# Editing a minibinder against a bS18 acetyltransferase

The target is [ribosomal protein bS18]-alanine N-acetyltransferase from Gammaproteobacteria.

Target sequence: MSAVLETPVPVFRPMTDADLDQIIQIENSAYTHPWTEMIFLDCLRVGYSCWIMEVDETIIAYGVMSVVAGECHLLNLCVKPDQQNSGYGSLLLEHLLILAREHKANIAFLEVRPSNHVALHLYQQAGFDEVGMRRNYYPAVIGREDAIILARHLA

Starting binder: MTLEEYRKRFMNDEDPEEAFAELMERFEDDPELLSLVQLHRAMEVETDPPPPAGIALIALIEEAEK

Predicted structure:
Amino acid sequence: MSAVLETPVPVFRPMTDADLDQIIQIENSAYTHPWTEMIFLDCLRVGYSCWIMEVDETIIAYGVMSVVAGECHLLNLCVKPDQQNSGYGSLLLEHLLILAREHKANIAFLEVRPSNHVALHLYQQAGFDEVGMRRNYYPAVIGREDAIILARHLA
Amino acid sequence: MTLEEYRKRFMNDEDPEEAFAELMERFEDDPELLSLVQLHRAMEVETDPPPPAGIALIALIEEAEK
Repeated sequence: MSAVLETPVPVFRPMTDADLDQIIQIENSAYTHPWTEMIFLDCLRVGYSCWIMEVDETIIAYGVMSVVAGECHLLNLCVKPDQQNSGYGSLLLEHLLILAREHKANIAFLEVRPSNHVALHLYQQAGFDEVGMRRNYYPAVIGREDAIILARHLA
Repeated sequence: MTLEEYRKRFMNDEDPEEAFAELMERFEDDPELLSLVQLHRAMEVETDPPPPAGIALIALIEEAEK
């Protein structure tokens, strides 16, 4: 048996509250201060675009974005830690940006640490450009770190 | 303070807690908007890495006030 099987093309579907037990497991493994179940529930109730990426019926990534008043704000984009660096983040991001355009967004925004080189590269490859900075926004080992505000025109 | 001024504060200020507190007071009599402010504060000040929740909140409030 091959230790690695070629998996089907990823499937995208809306998140539901039934997904949250699995999502919380991924979220807790990926972050020091993860989103809580209540935050995800509230995003679903508010009507944010909350999407699941599955491979072989297993949740491997998810994202949450707000699309309102012609703007898309990417609030969470998470890939299972053991599945990172496999291109899944880029696929999920592109799916979300296609949806944002369908919902009439003209621009997408997100924020990233300068030290998060993997995420910064992913977003730059996806056509995001730096448009601002929030000084001392993120906690860091010593003091605080700036947040880079990235934007991409969608129309 | 205008919503555009809050947007600039969320884009530039290092500590968003005062802005969220002001917005909670502004909308204290609107339970739906108050709950949105509380949600976005939780995202931005209680999680790491925090998302751009304050900026997203301003866009929601602008749409709601149309």

Every structure and outcome here is a computational prediction, not a measurement.

## Trial 1: L39→Y

Problem: Binder L39, in helix 3, rests against target I39 and D42. Is L39→Y predicted to bind better or worse than the starting design, our baseline?

Solution: Far worse, and the model cannot place the variant reliably. Tyrosine is probably too bulky for this spot against the target's helix.

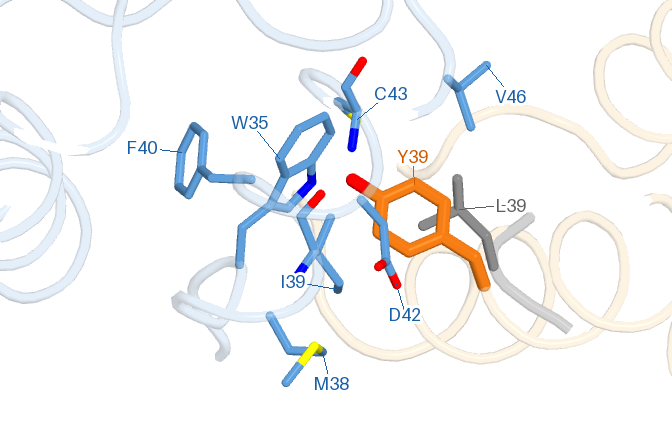
L39→Y laid onto the baseline pose near target I39 and D42, with the old side chain gray, the new one orange and target residues blue. Here and below, any dashes link polar atoms that lie close in one sampled model; the discussion ignores those that don't recur across predictions.

## Trial 2: E44→K

Problem: Binder E44, in helix 3, forms a salt bridge with target R134 and hydrogen-bonds to Y137. Does E44→K improve predicted binding?

Solution: No, it declines, and the pose becomes uncertain. Lysine puts a positive charge beside an arginine, likely trading attraction for repulsion.

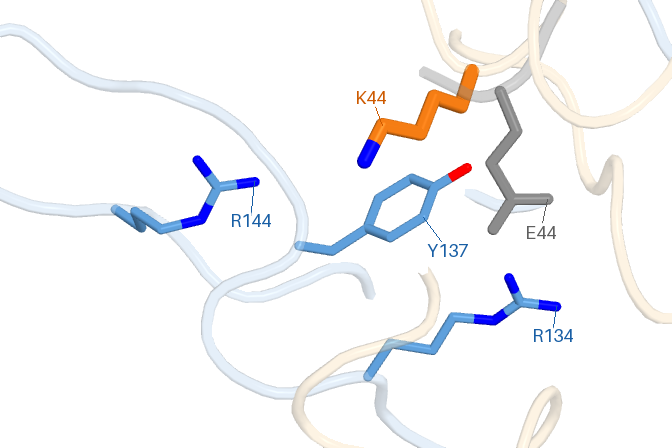
E44→K with target R134, Y137 and R144.

## Trial 3: E63→Q

Problem: Binder E63, in helix 4, leans on target V68. Would you expect E63→Q to help engagement?

Solution: No, predicted engagement seems unaffected, and the baseline stays. The similarly shaped glutamine keeps the V68 contact, suggesting that charge matters little here.

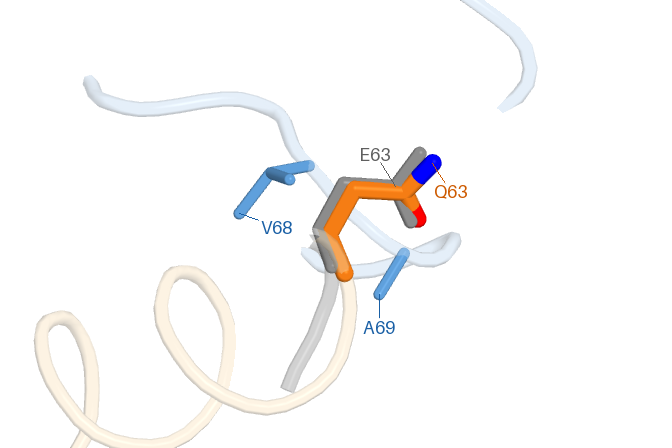
E63→Q beside target V68 and A69.

## Trial 4: H40→W

Problem: Binder H40, in helix 3, lies against target Y48 and hydrogen-bonds to it. Does H40→W make the binder less effective?

Solution: Yes, far less effective in the prediction, with no dependable pose. The larger ring probably cannot reproduce histidine's fit and bonding geometry.

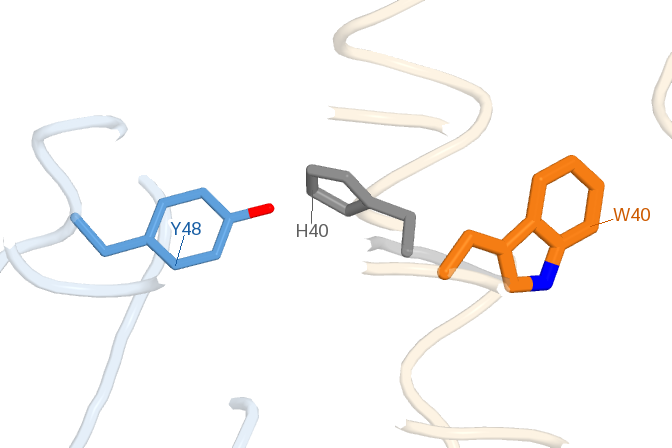
H40→W next to target Y48.

## Trial 5: H40→K

Problem: H40→K puts a flexible, charged chain at that same contact with target Y48. Should it bind better or worse than the baseline?

Solution: Far worse, the model predicts, again without a settled pose. Both replacements can donate hydrogen bonds, so Y48 seems to need something more specific, perhaps histidine's compact polar ring.

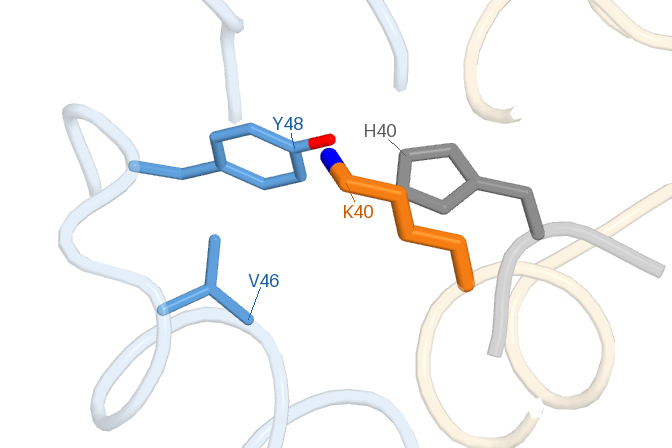
H40→K laid onto the baseline pose near target V46 and Y48.

## Trial 6: F10→M

Problem: Binder F10, in helix 1, hydrogen-bonds through its backbone to target R134. Does F10→M improve predicted binding?

Solution: No, it declines. The backbone bond survives, but neighbouring binder M11 loses contact with target I149. The phenylalanine ring may help hold helix 1 in position.

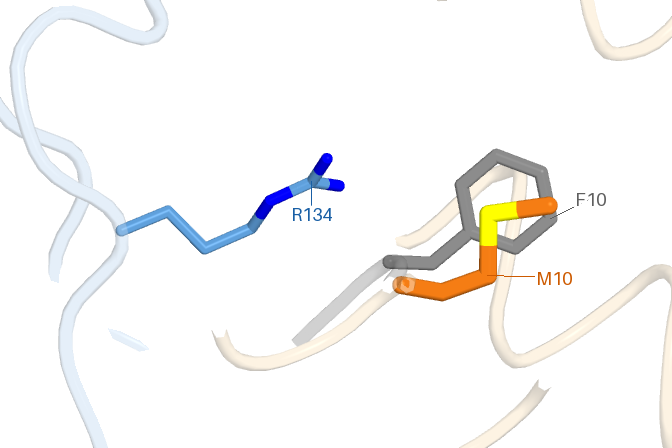
F10→M near target R134.

## Trial 7: D13→N, P52→E and A53→F

Problem: Binder loop residue D13 grazes target R134 and R135, P52 sits against L110 and E111, and A53 in helix 4 brushes L75. Would you expect D13→N, P52→E and A53→F together to help?

Solution: No, they should greatly hinder engagement, and no reliable pose emerges. Glutamate might repel target E111, or phenylalanine might crowd L75, but the trial cannot separate the edits.

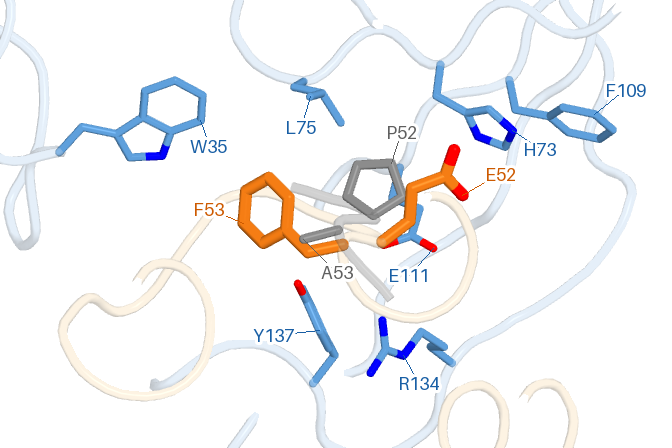
P52→E and A53→F among target residues including L75, F109 and E111.

## Trial 8: N12→H, M43→H and A56→L

Problem: Binder N12, in helix 1, skims target M133, R134 and R135. M43, in helix 3, nestles against W35, I39 and L75, while A56, in helix 4, meets H73. Do N12→H, M43→H and A56→L make the binder less effective?

Solution: Yes, much less by prediction, and its placement is uncertain. A polar histidine in a hydrophobic patch and extra bulk against H73 are both plausible causes.

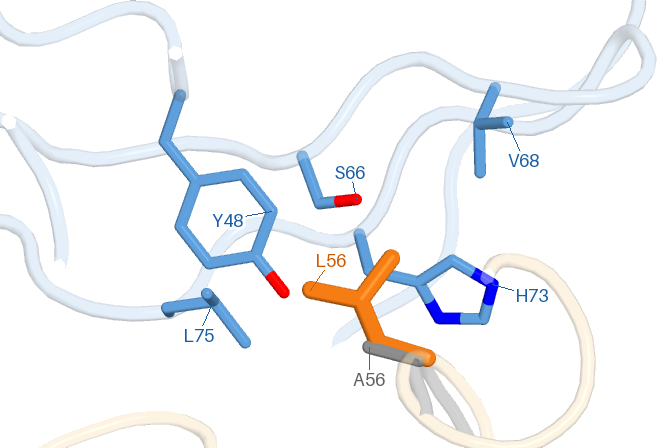
A56→L laid onto the baseline pose near target V68, H73 and L75.

## Trial 9: M11→L, E44→W and D48→N

Problem: Binder M11 touches target I149, and E44 bonds with R134 and Y137. Loop residue D48 makes a backbone hydrogen bond with H33 and a salt bridge with R113. With M11→L, E44→W and D48→N, is predicted binding better or worse?

Solution: Far worse, with no trustworthy pose. Removing both acidic partners of the target's arginines could explain this, though no single edit can be blamed.

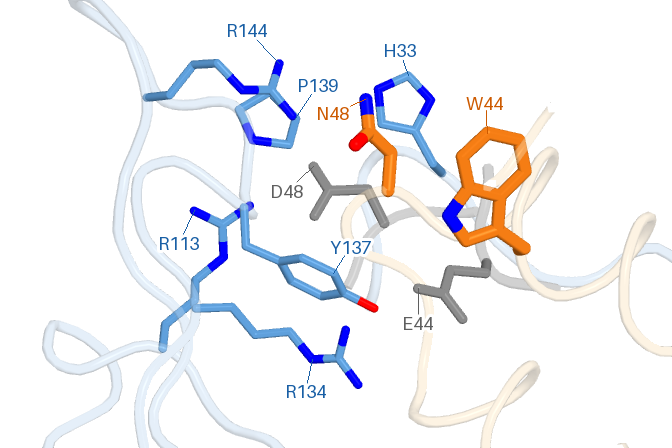
D48→N and E44→W with target H33, R113, R134 and Y137.

## Trial 10: M11→D

Problem: Binder M11, in helix 1, makes a nonpolar contact with target I149. Does M11→D improve predicted binding?

Solution: No, it declines. Aspartate loses I149 and only grazes R134, while contacts shift around helix 3 and the following loop. A short, charged side chain likely makes a poor partner for isoleucine.

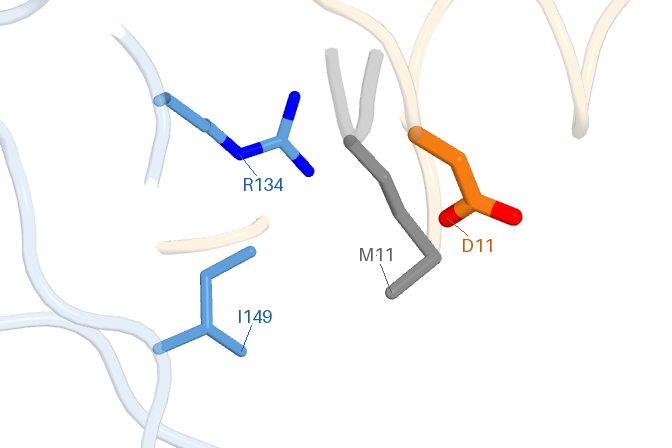
M11→D near target R134 and I149.

## Trial 11: R7→N

Problem: Binder R7, in helix 1, forms a salt bridge with target E71. Would you expect R7→N to help?

Solution: No, it should hinder engagement, and the pose is left in doubt. Asparagine probably lacks the reach and charge to hold E71.

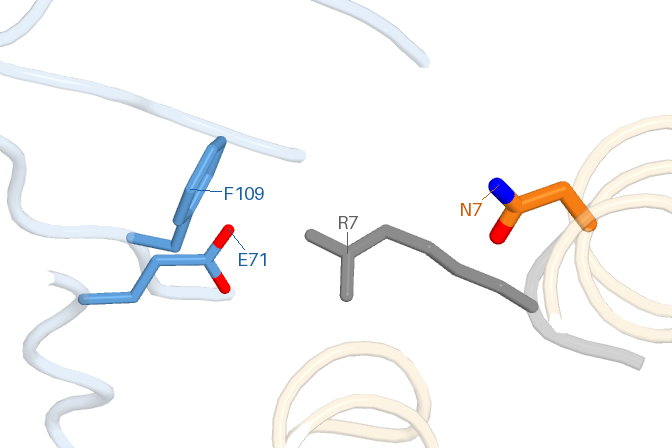
R7→N with target E71 and F109.

## Trial 12: L60→N

Problem: Binder L60, in helix 4, lies against target Y48 and V68. Does L60→N make the binder less effective?

Solution: No, it is predicted to be far more effective, and becomes the baseline. N60 keeps both contacts and adds hydrogen bonds to target Y48 and S66. Its amide probably satisfies hydroxyl groups that leucine could only cover. Elsewhere, binder A42 gains target I39, and binder L36 loses V46.

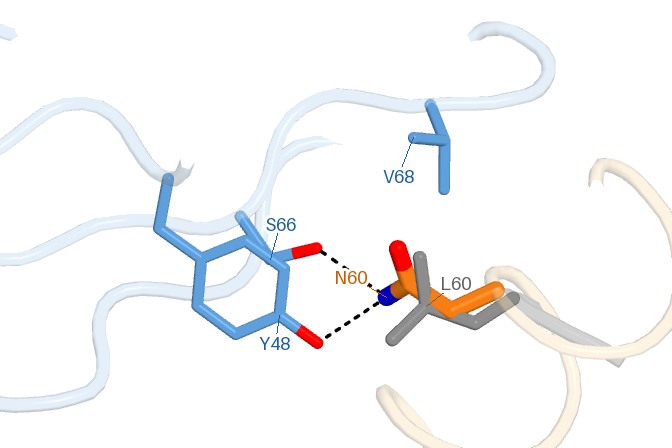
L60→N with target Y48, S66 and V68.

## Trial 13: P51→S

Problem: Binder P51, in the loop between helices 3 and 4, touches target L75. Should P51→S bind better or worse than the baseline carrying N60?

Solution: Better, according to the prediction, so S51 is carried forward. Serine keeps L75 while surrounding contacts rearrange. Binder M11 reaches target V131, T47 reaches P34, and the E44 backbone bonds to Y137. Binder D48 loses its salt bridge to R113, P50 leaves Y137, and P52 leaves E111. Removing proline's constraint may let the loop settle more comfortably.

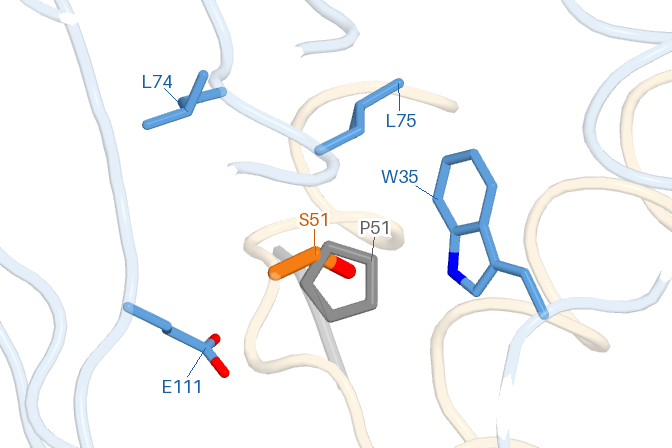
P51→S near target W35, L74, L75 and E111.

## Trial 14: R7→H, S35→G and E63→F

Problem: Binder R7 pairs with target E71, S35 in helix 3 has no lasting target contact, and E63 touches V68. Do R7→H, S35→G and E63→F improve predicted binding?

Solution: No, it declines sharply. F63 still meets V68 and binder D48 regains R113, but neither H7 nor G35 holds any target residue steadily. Losing the E71 salt bridge is a plausible cause, in line with trial 11, though the other edits may contribute.

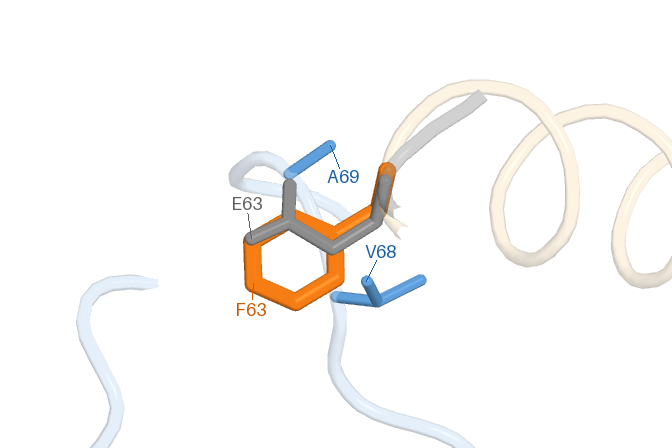
E63→F beside target V68 and A69.

## Trial 15: D13→N

Problem: Binder loop residue D13 only brushes target R134. Would you expect D13→N alone to help?

Solution: No, predicted engagement is about level, and the edit is not kept. N13 lies against R134 and hydrogen-bonds to the R135 backbone, yet these contacts bring no clear gain. Although the baseline has changed, this points toward the other edits as the trouble in trial 7.

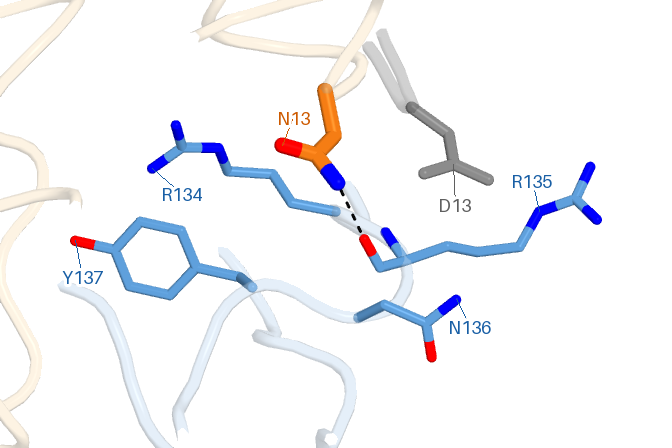
D13→N near target R134 and R135.

## Trial 16: D13→G, M43→I and P49→K

Problem: Binder D13 skims target R134, M43 contacts W35, I39 and L75, and loop residue P49 rests on Y31 and W35. Do D13→G, M43→I and P49→K make the binder less effective?

Solution: No, it is predicted to be more effective, and all three edits join the baseline. K49 keeps both aromatic contacts, adding a salt bridge to target E27 and a hydrogen bond to N76. I43 keeps W35 and I39 but loses L75, while G13 still skims R134. Binder F10 loses its backbone bond to R134, M11 leaves V131, and D48 leaves Y31.

Lysine seems well suited here, with a carbon chain for the rings and a charged tip for the glutamate, but its contribution is not isolated.

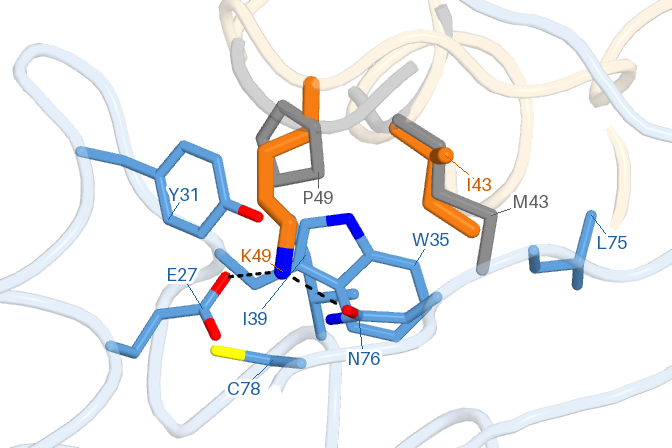
P49→K and M43→I with target E27, Y31, W35, I39 and N76.

## Trial 17: S35→G

Problem: Binder S35 now makes glancing contact with target R45. Is S35→G predicted to bind better or worse?

Solution: Neither; it is about the same, and S35 stays. Glycine makes no lasting target contact, and binder K49 slips off W35. Position 35 appears peripheral.

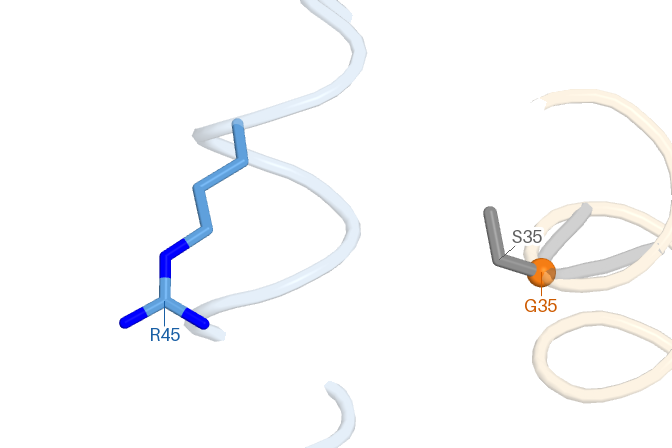
S35→G near target R45.

## What the target wants

The best design comes from trial 16 and carries D13→G, M43→I, P49→K, P51→S and L60→N. It is predicted to bind far better than the start, with a confidently modelled interface.

Final binder: MTLEEYRKRFMNGEDPEEAFAELMERFEDDPELLSLVQLHRAIEVETDKPSPAGIALIANIEEAEK

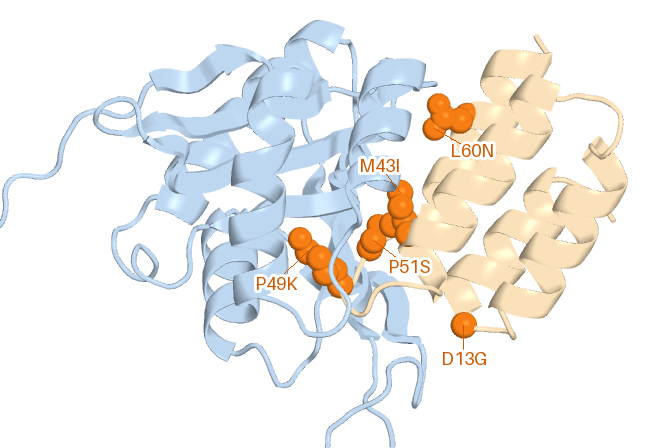
The final complex, with the target pale blue, the binder pale orange and the side chains changed from the start as orange spheres.

The predictions favor compact polar partners around target Y48: histidine at binder position 40 and asparagine at 60, which also bonds to S66. They favor complementary charges too, with binder R7 facing target E71 and binder E44 facing R134.

Moderately sized hydrophobic side chains suit binder positions 39 and 43, against the target's W35 and I39 patch. In helix 1, the predictions favor keeping F10, along with M11 against target I149. In the binder's loop, they favor serine at 51 and, with credit shared among edits, lysine at 49 reaching target E27 and N76.

Avoid tyrosine at binder position 39, tryptophan or lysine at 40, lysine at 44, aspartate at 11 and the loss of arginine at 7. Binder positions 13, 35 and 63 tolerate the single edits tried, but gain no clear predicted binding from them.